Q: An exposed tyrosine lies on a strand of the target, a META domain-containing protein from Variovorax, with the first helix of a 63-residue minibinder resting against it.

The target sequence is: MRTLQHIRRCAFAAAALGIALPAALAQSAAPEFPAEAVALTPETLKGLNGKKFVGTRMDGTGWTMDFGPDDYFRLAYRRGGTGAGPGGGIFDGTVRLDGTKLCQDMRKALESRCNEVRLKGNELFYQRGSNGEIVVLTAQ

The starting binder is: MKVIEISKERLEYQKTFGEYLYQDGEIEAENKKYRIVFAYNYDEEGEILYLVEDDGRYYVVSP

This is the structural model for those sequences.
Amino acid sequence: MRTLQHIRRCAFAAAALGIALPAALAQSAAPEFPAEAVALTPETLKGLNGKKFVGTRMDGTGWTMDFGPDDYFRLAYRRGGTGAGPGGGIFDGTVRLDGTKLCQDMRKALESRCNEVRLKGNELFYQRGSNGEIVVLTAQ
Amino acid sequence: MKVIEISKERLEYQKTFGEYLYQDGEIEAENKKYRIVFAYNYDEEGEILYLVEDDGRYYVVSP
């Protein structure tokens, strides 16, 4: 009497399909800015003064970016929610342009970085340096 | 403590992010005394920022 065990082993012939990684997992989206989103200029950067931009990373971390006088910049972040709170923090300093990058010269110098940023209307497209994710933030 | 010169406009803007603490007097940083204009809890971690003045110039002072 040949048992169900041989049938179960033959059913593992589909295991080769289970080993293949979906292309989406390996390349979850090439980081591309919309064609209409343009790099900041000194004029459009100054035009952000007084504005607040809110967005969410793919992992659910909420961001709030505030732009102020004299190129003041503040980023508040929080996991699993909006605004600052437990499990989050705040970065602040000043911003300047370096070509198409927005450089953040932070009050805490180890937090300083330069990242690609684009603007389209009331949407700010911010590319994270660590993983290439483009975070979309909307003016409030 | 670190001392960063800022404009009056930036000082007024930064005051909008925190609850005012009544901290009259002076704070010493980088071997100089500054008059406290405004002090507040900056973030949820309890960090305090001091917005200060000396001789008509404005600064942020933080640890």
């Amino acid at each position: 009497m040949r048992t169900l065990q041989h049938i179960r082993r033959c059913a593992f012939a589909a295991a080769a399909l289970g080993i293949a990684l979906p292309a989406a997992l390996a390349q979850s989206a090439a980081p591309e800015f919309p064609a209409e989103a343009v790099a900041l200029t000194p004029e459009t950067l100054k035009g952000l003064n007084g504005k607040k931009f809110v967005g969410t990373r793919m992992d659910g971390t909420g961001w709030t970016m505030d732009f102020g006088p004299d190129d003041y910049f503040r980023l508040a972040y929080r996991r699993g929610g909006t605004g600052a709170g437990p499990g989050g923090g705040i970065f602040d300093g000043t911003v300047r342009l370096d070509g198409t990058k927005l450089c953040q010269d932070m009050r805490k110098a180890l937090e300083s970085r330069c990242n690609e940023v684009r603007l389209k209307g009331n949407e700010l497209f911010y590319q994270r340096g660590s993983n290439g994710e483009i975070v979309v933030l909307t003016a409030q | 403590m670190k001392v960063i010169e800022i404009s009056k406009e930036r000082l007024e803007y930064q005051k909008t992010f925190g609850e005012y603490l009544y901290q009259d007097g002076e704070i010493e940083a980088e071997n100089k005394k500054y008059r406290i204009v405004f002090a507040y809890n900056y973030d949820e971690e309890g960090e305090i920022l001091y917005l200060v003045e000396d001789d008509g110039r404005y600064y942020v002072v933080s640890p």

How do they fit together?

A: That tyrosine is target Tyr72. The binder helix covers it and the stretch from Asp66 to Pro69, while binder loops and strands reach target Ile90, Asp92, Arg107 and Lys108. Every structure and outcome here is a computed prediction, untested by experiment. Each design is compared with the incumbent, the best so far.

Q: What does Tyr13Arg do in the binder helix?

A: It ranks far lower. Binder Tyr13 lies against target Phe67, Gly68, Pro69 and Tyr72 and hydrogen-bonds to the Phe67 backbone. With arginine, the binder cannot be placed reliably, which suggests that a flexible, charged chain is a poor substitute for that ring.

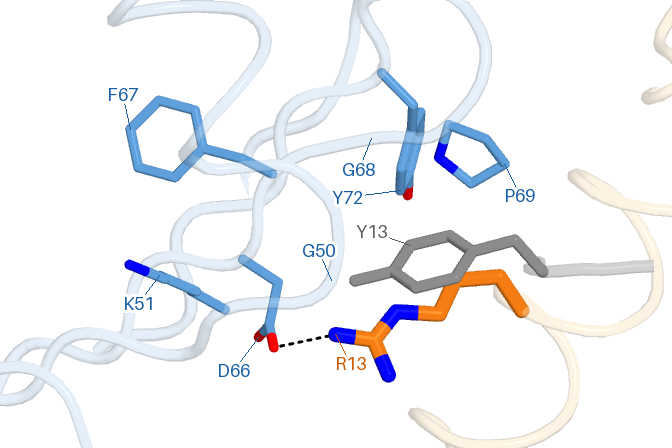
Tyr13Arg, with the old side chain gray, the new one orange, and target residues including Phe67, Pro69 and Tyr72 blue. The close-ups each come from a single predicted structure, whose polar contacts are dashed; some don't hold up in repeat predictions, and the text doesn't count them.

Q: And Phe17Tyr, a turn along the helix?

A: This design ranks lower. Either ring rests on target Asp66 and Arg74, so the contacts do not reveal why the added hydroxyl is unwelcome.

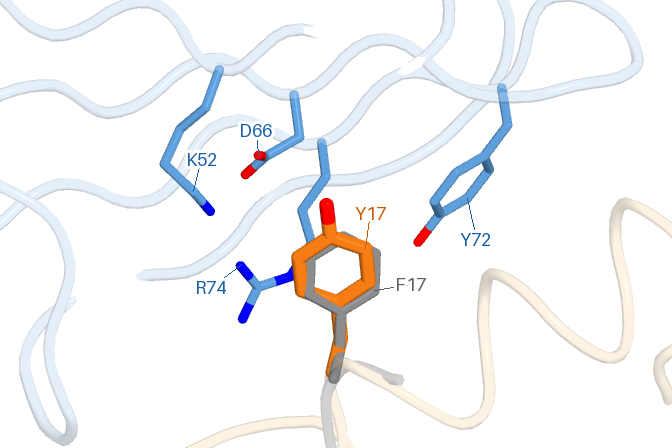
Phe17Tyr beside target Lys52, Asp66, Tyr72 and Arg74.

Q: What about Phe17Asp?

A: It also ranks lower. Phenylalanine covers target Asp66 and Arg74, whereas aspartate leaves the binder's position uncertain. Losing the broad ring is a plausible cause, perhaps compounded by repulsion from Asp66.

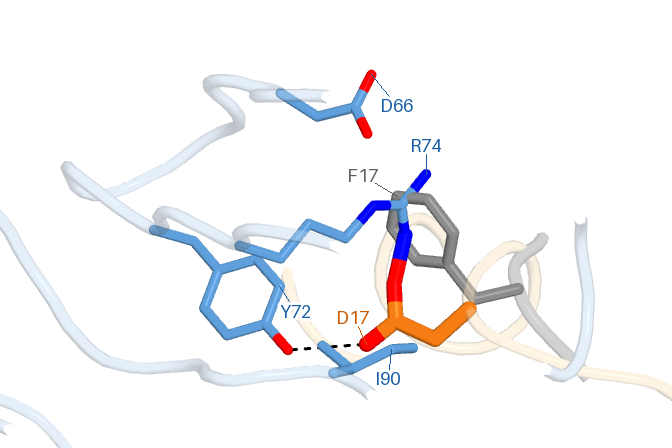
Phe17Asp with target Asp66, Tyr72, Arg74 and Ile90.

Q: How does Arg10His fare, earlier in the helix?

A: Lower than the incumbent. Histidine keeps arginine's contact with target Tyr72 and adds a hydrogen bond to target Asp70, while binder Tyr42 gains one to target Arg107. These apparent gains leave the drop unexplained.

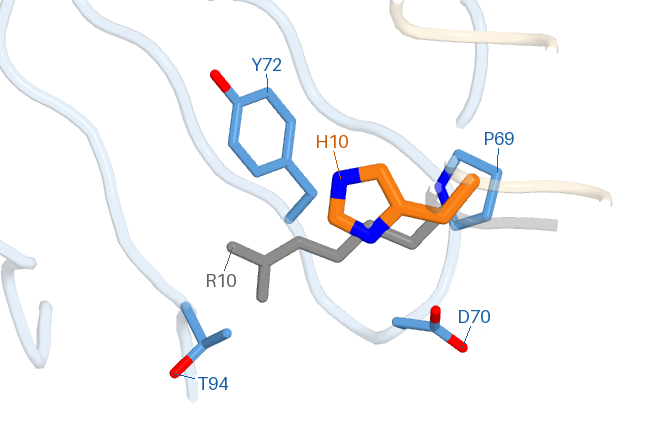
Arg10His near target Pro69, Asp70 and Tyr72.

Q: And Arg10Leu?

A: Leucine ranks lower too. It still touches target Tyr72, but target Arg107 loses its salt bridge to binder Glu47 and its packing with binder Ser62, even as polar contacts form elsewhere. Both replacements are shorter than arginine, so reach may matter here.

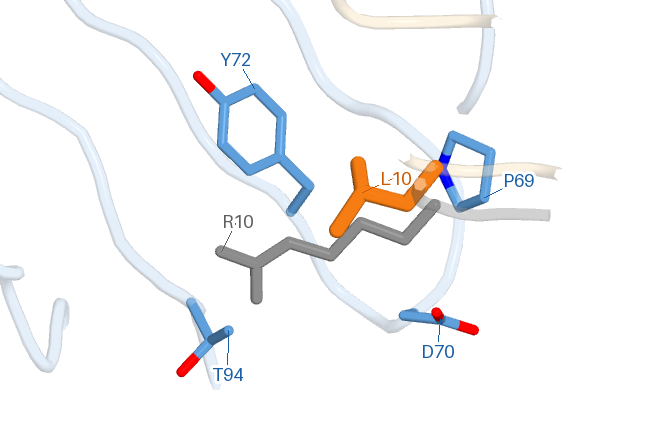
Arg10Leu near target Pro69, Asp70 and Tyr72.

Q: What happens with Ile4Glu, on the binder's first strand?

A: The design ranks higher and becomes the incumbent. Isoleucine only grazes target Arg107, and glutamate just brushes target Thr94. Binder Arg10 now meets target Pro69 but also nears the like-charged Arg107, while binder Tyr42 leaves target Ile90 and binder Glu47 loses its bridge to Arg107. An acid may suit this positive neighborhood, though the mixed changes give no clear explanation.

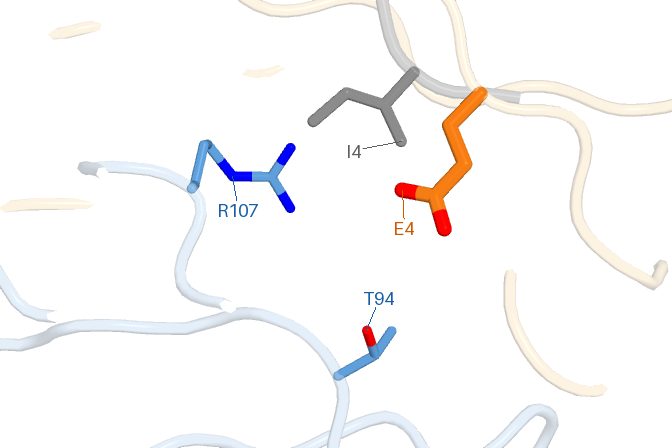
Ile4Glu with target Thr94 and Arg107.

Q: Where does Gln14Asn, in the helix, rank?

A: Lower. The shorter amide stays against target Tyr72 and adds a hydrogen bond to it. Salt bridges appear elsewhere, but binder Ser7 loses its backbone hydrogen bond to target Asp70, and binder Arg10 leaves target Pro69 and Asp70. The helix may be settling differently.

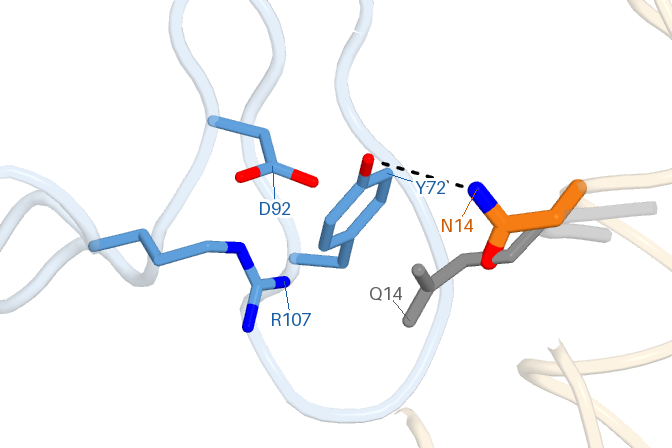
Gln14Asn beside target Tyr72, Asp92 and Arg107.

Q: What comes of Phe17Gln?

A: It ranks far lower. The incumbent's phenylalanine touches target Asp66, Tyr72 and Arg74, and with glutamine no dependable arrangement emerges. Since glutamine is neutral, charge alone cannot account for this position's sensitivity. A nonpolar ring seems to be preferred.

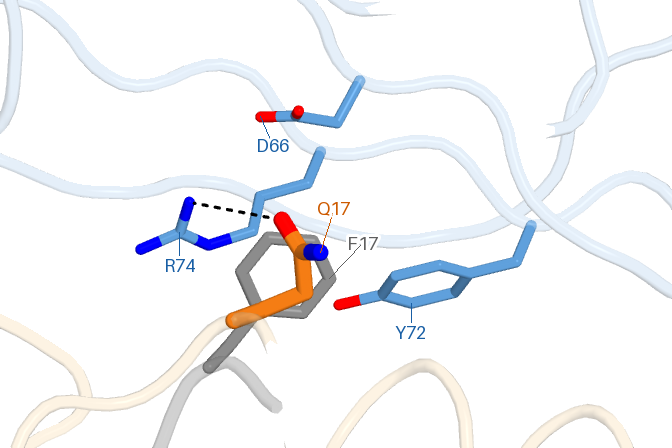
Phe17Gln with target Asp66, Tyr72 and Arg74.

Q: How about Ser7Arg, in the loop before the helix?

A: That mutation ranks lower. Serine hydrogen-bonds to target Asp70 through both backbone and side chain, and arginine trades this for a salt bridge. Despite gains elsewhere, binder Arg10 slips off target Pro69 and Asp70, and binder Ser62 loses its hydrogen bond to target Arg107. A small residue may fit this corner better.

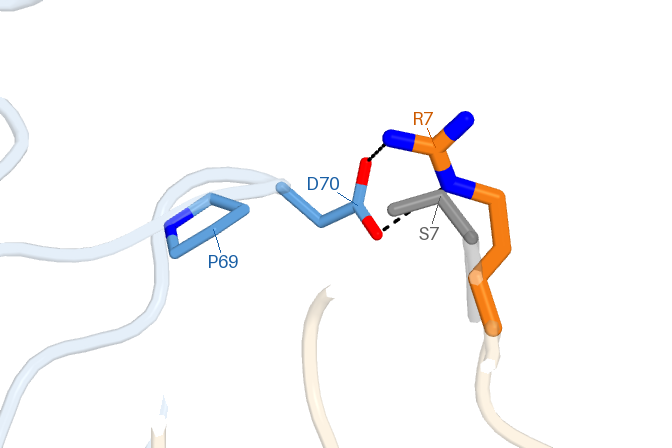
Ser7Arg next to target Pro69 and Asp70.

Q: And Gln14His?

A: Histidine ranks far lower. Like glutamine, it leans on target Tyr72, and binder Tyr42 regains target Ile90, but binder Tyr13 no longer packs against target Phe67. The rigid ring may disturb the seating of its neighbor.

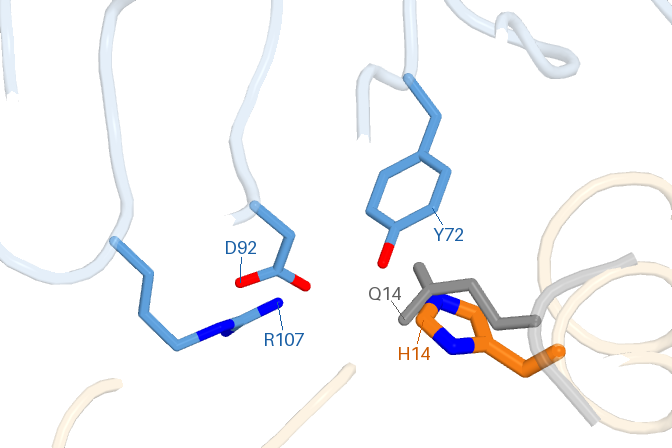
Gln14His beside target Tyr72, Asp92 and Arg107.

Q: What does Glu9Lys do near the start of the helix?

A: The charge reversal ranks lower. Both side chains touch target Pro69. Binder Glu44 gains a hydrogen bond to the backbone of target Gly88, while binder Ser7 loses its backbone bond to target Asp70 and binder Arg10 leaves Pro69 and Asp70. Whether those losses cause the drop is unclear.

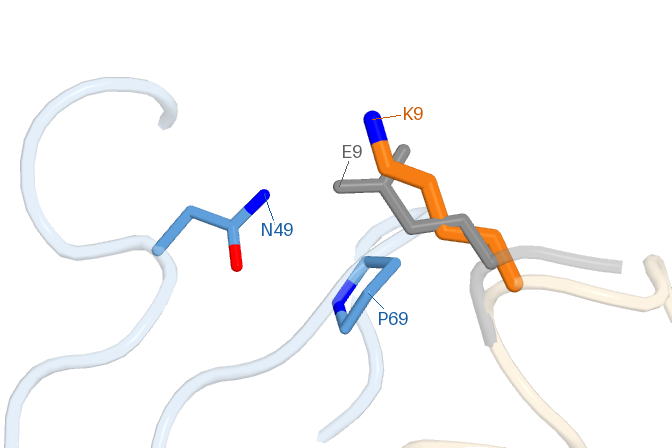
Glu9Lys with target Asn49 and Pro69.

Q: What about Tyr42Phe, in a binder loop?

A: It ranks higher, joining Glu4 in the incumbent. Tyrosine lies against target Asp92 and Arg107, whereas phenylalanine lies along target Ile90, Phe91 and Asp92. Without its hydroxyl, the ring probably suits that more hydrophobic patch. Binder Glu47 also recovers its salt bridge to Arg107. The same binder Ser7 and Arg10 contacts disappear as with Glu9Lys, so losing them need not lower a design.

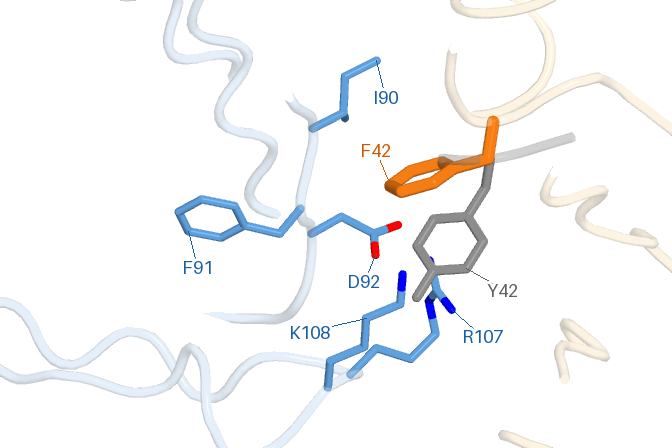
Tyr42Phe among target Ile90, Phe91, Asp92 and Arg107.

Q: How does Glu9Trp compare?

A: It ranks lower. Tryptophan touches target Pro69 just as glutamate does, finding no new partner for its large ring. Exposed hydrophobic surface could be the cost, but the contacts do not settle it.

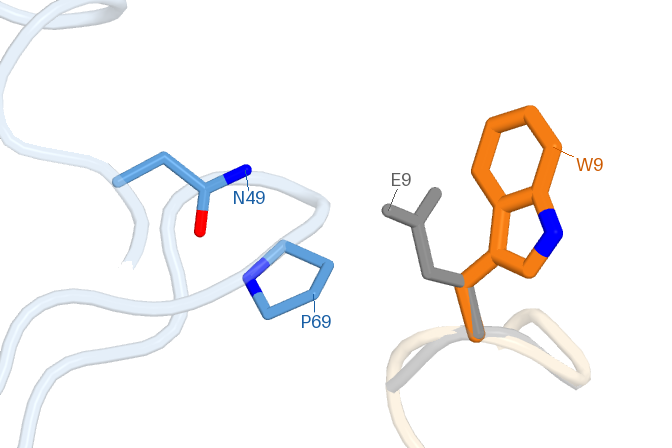
Glu9Trp with target Asn49 and Pro69.

Q: And Tyr20Asn, in the loop after the helix?

A: This one ranks higher and is carried forward with Glu4 and Phe42. Neither residue keeps a consistent contact with the target, so the interface offers no explanation. The effect may lie within the binder, as asparagine often suits turns.

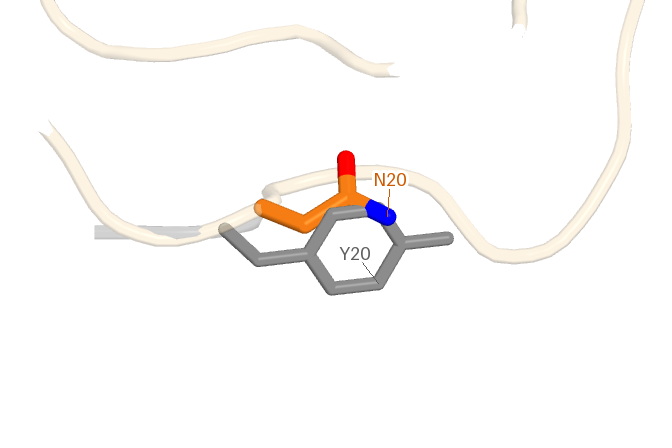
Tyr20Asn, with no target residue close enough to be drawn.

Q: What does Glu9Asn change?

A: The design ranks about level, and the incumbent keeps Glu9. Asparagine preserves the contact with target Pro69, so a negative charge appears unnecessary. Given the lysine and tryptophan results, a modestly sized polar side chain may be enough.

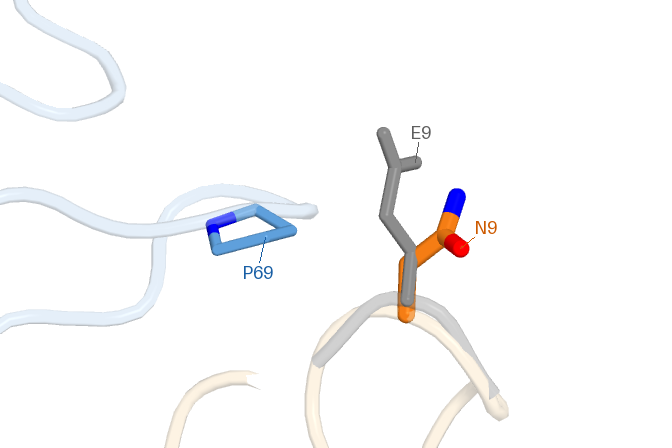
Glu9Asn beside target Pro69.

Q: And Tyr13Met?

A: Methionine ranks far lower. It touches target Asp66, Phe67, Gly68 and Tyr72, but lacks tyrosine's contact with Pro69 and hydrogen bond to the Phe67 backbone. Although hydrogen bonds form elsewhere, binder Phe17 leaves target Asp66, and binder Phe42 leaves target Ile90 and Phe91. Together with the arginine result, this suggests that tyrosine helps position the whole binder, though neither mutation separates the ring's role from the hydroxyl's.

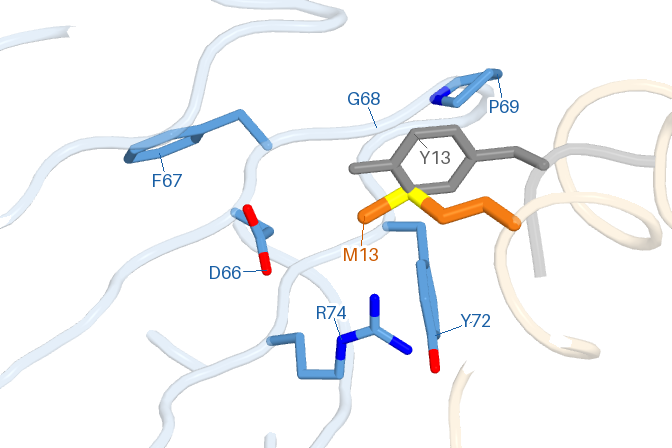
Tyr13Met against target Asp66, Phe67, Gly68, Pro69 and Tyr72.

Q: Which design stands highest overall?

A: The one combining Ile4Glu, Tyr20Asn and Tyr42Phe. It ranks far higher than the start, and its interface is predicted with confidence.

Its sequence is: MKVEEISKERLEYQKTFGENLYQDGEIEAENKKYRIVFAYNFDEEGEILYLVEDDGRYYVVSP

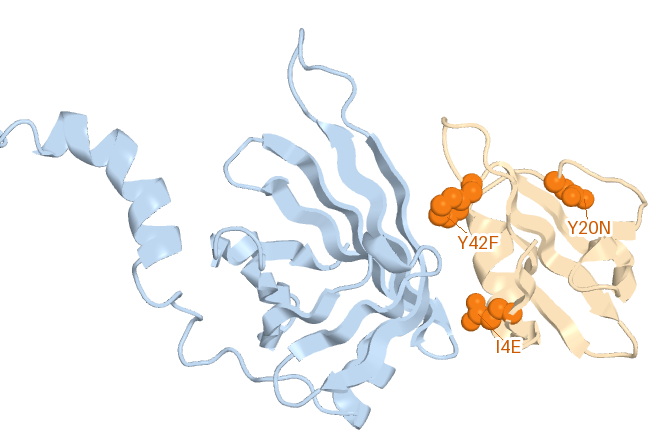
The whole final complex, with the target pale blue, the binder pale orange, and side chains that differ from the start as orange spheres.

Q: What does this target want from a binder?

A: The predictions favor a helix anchored by aromatic rings: Tyr13 over target Phe67 to Pro69 and Tyr72, hydrogen-bonded to the backbone, and Phe17 over target Asp66 and Arg74. Around them, they favor binder Arg10 and Gln14 against target Tyr72, a small Ser7 bonding to target Asp70, and glutamate or asparagine at binder position 9 beside target Pro69.

Beyond the helix, they favor a nonpolar Phe42 on target Ile90 to Asp92, with binder Glu47 pairing with target Arg107 and Lys108, although no mutation tests Glu47 itself. Binder Glu4 and Asn20 help with little or no direct contact.

The changes to avoid most are flexible chains in place of binder Tyr13 or Phe17, and histidine at position 14. A hydroxyl on the rings at 17 or 42 is also disfavored, as are long or bulky residues at 7 and 9. Extra modelled hydrogen bonds and salt bridges are a poor guide by themselves, since several designs gain them and still rank lower.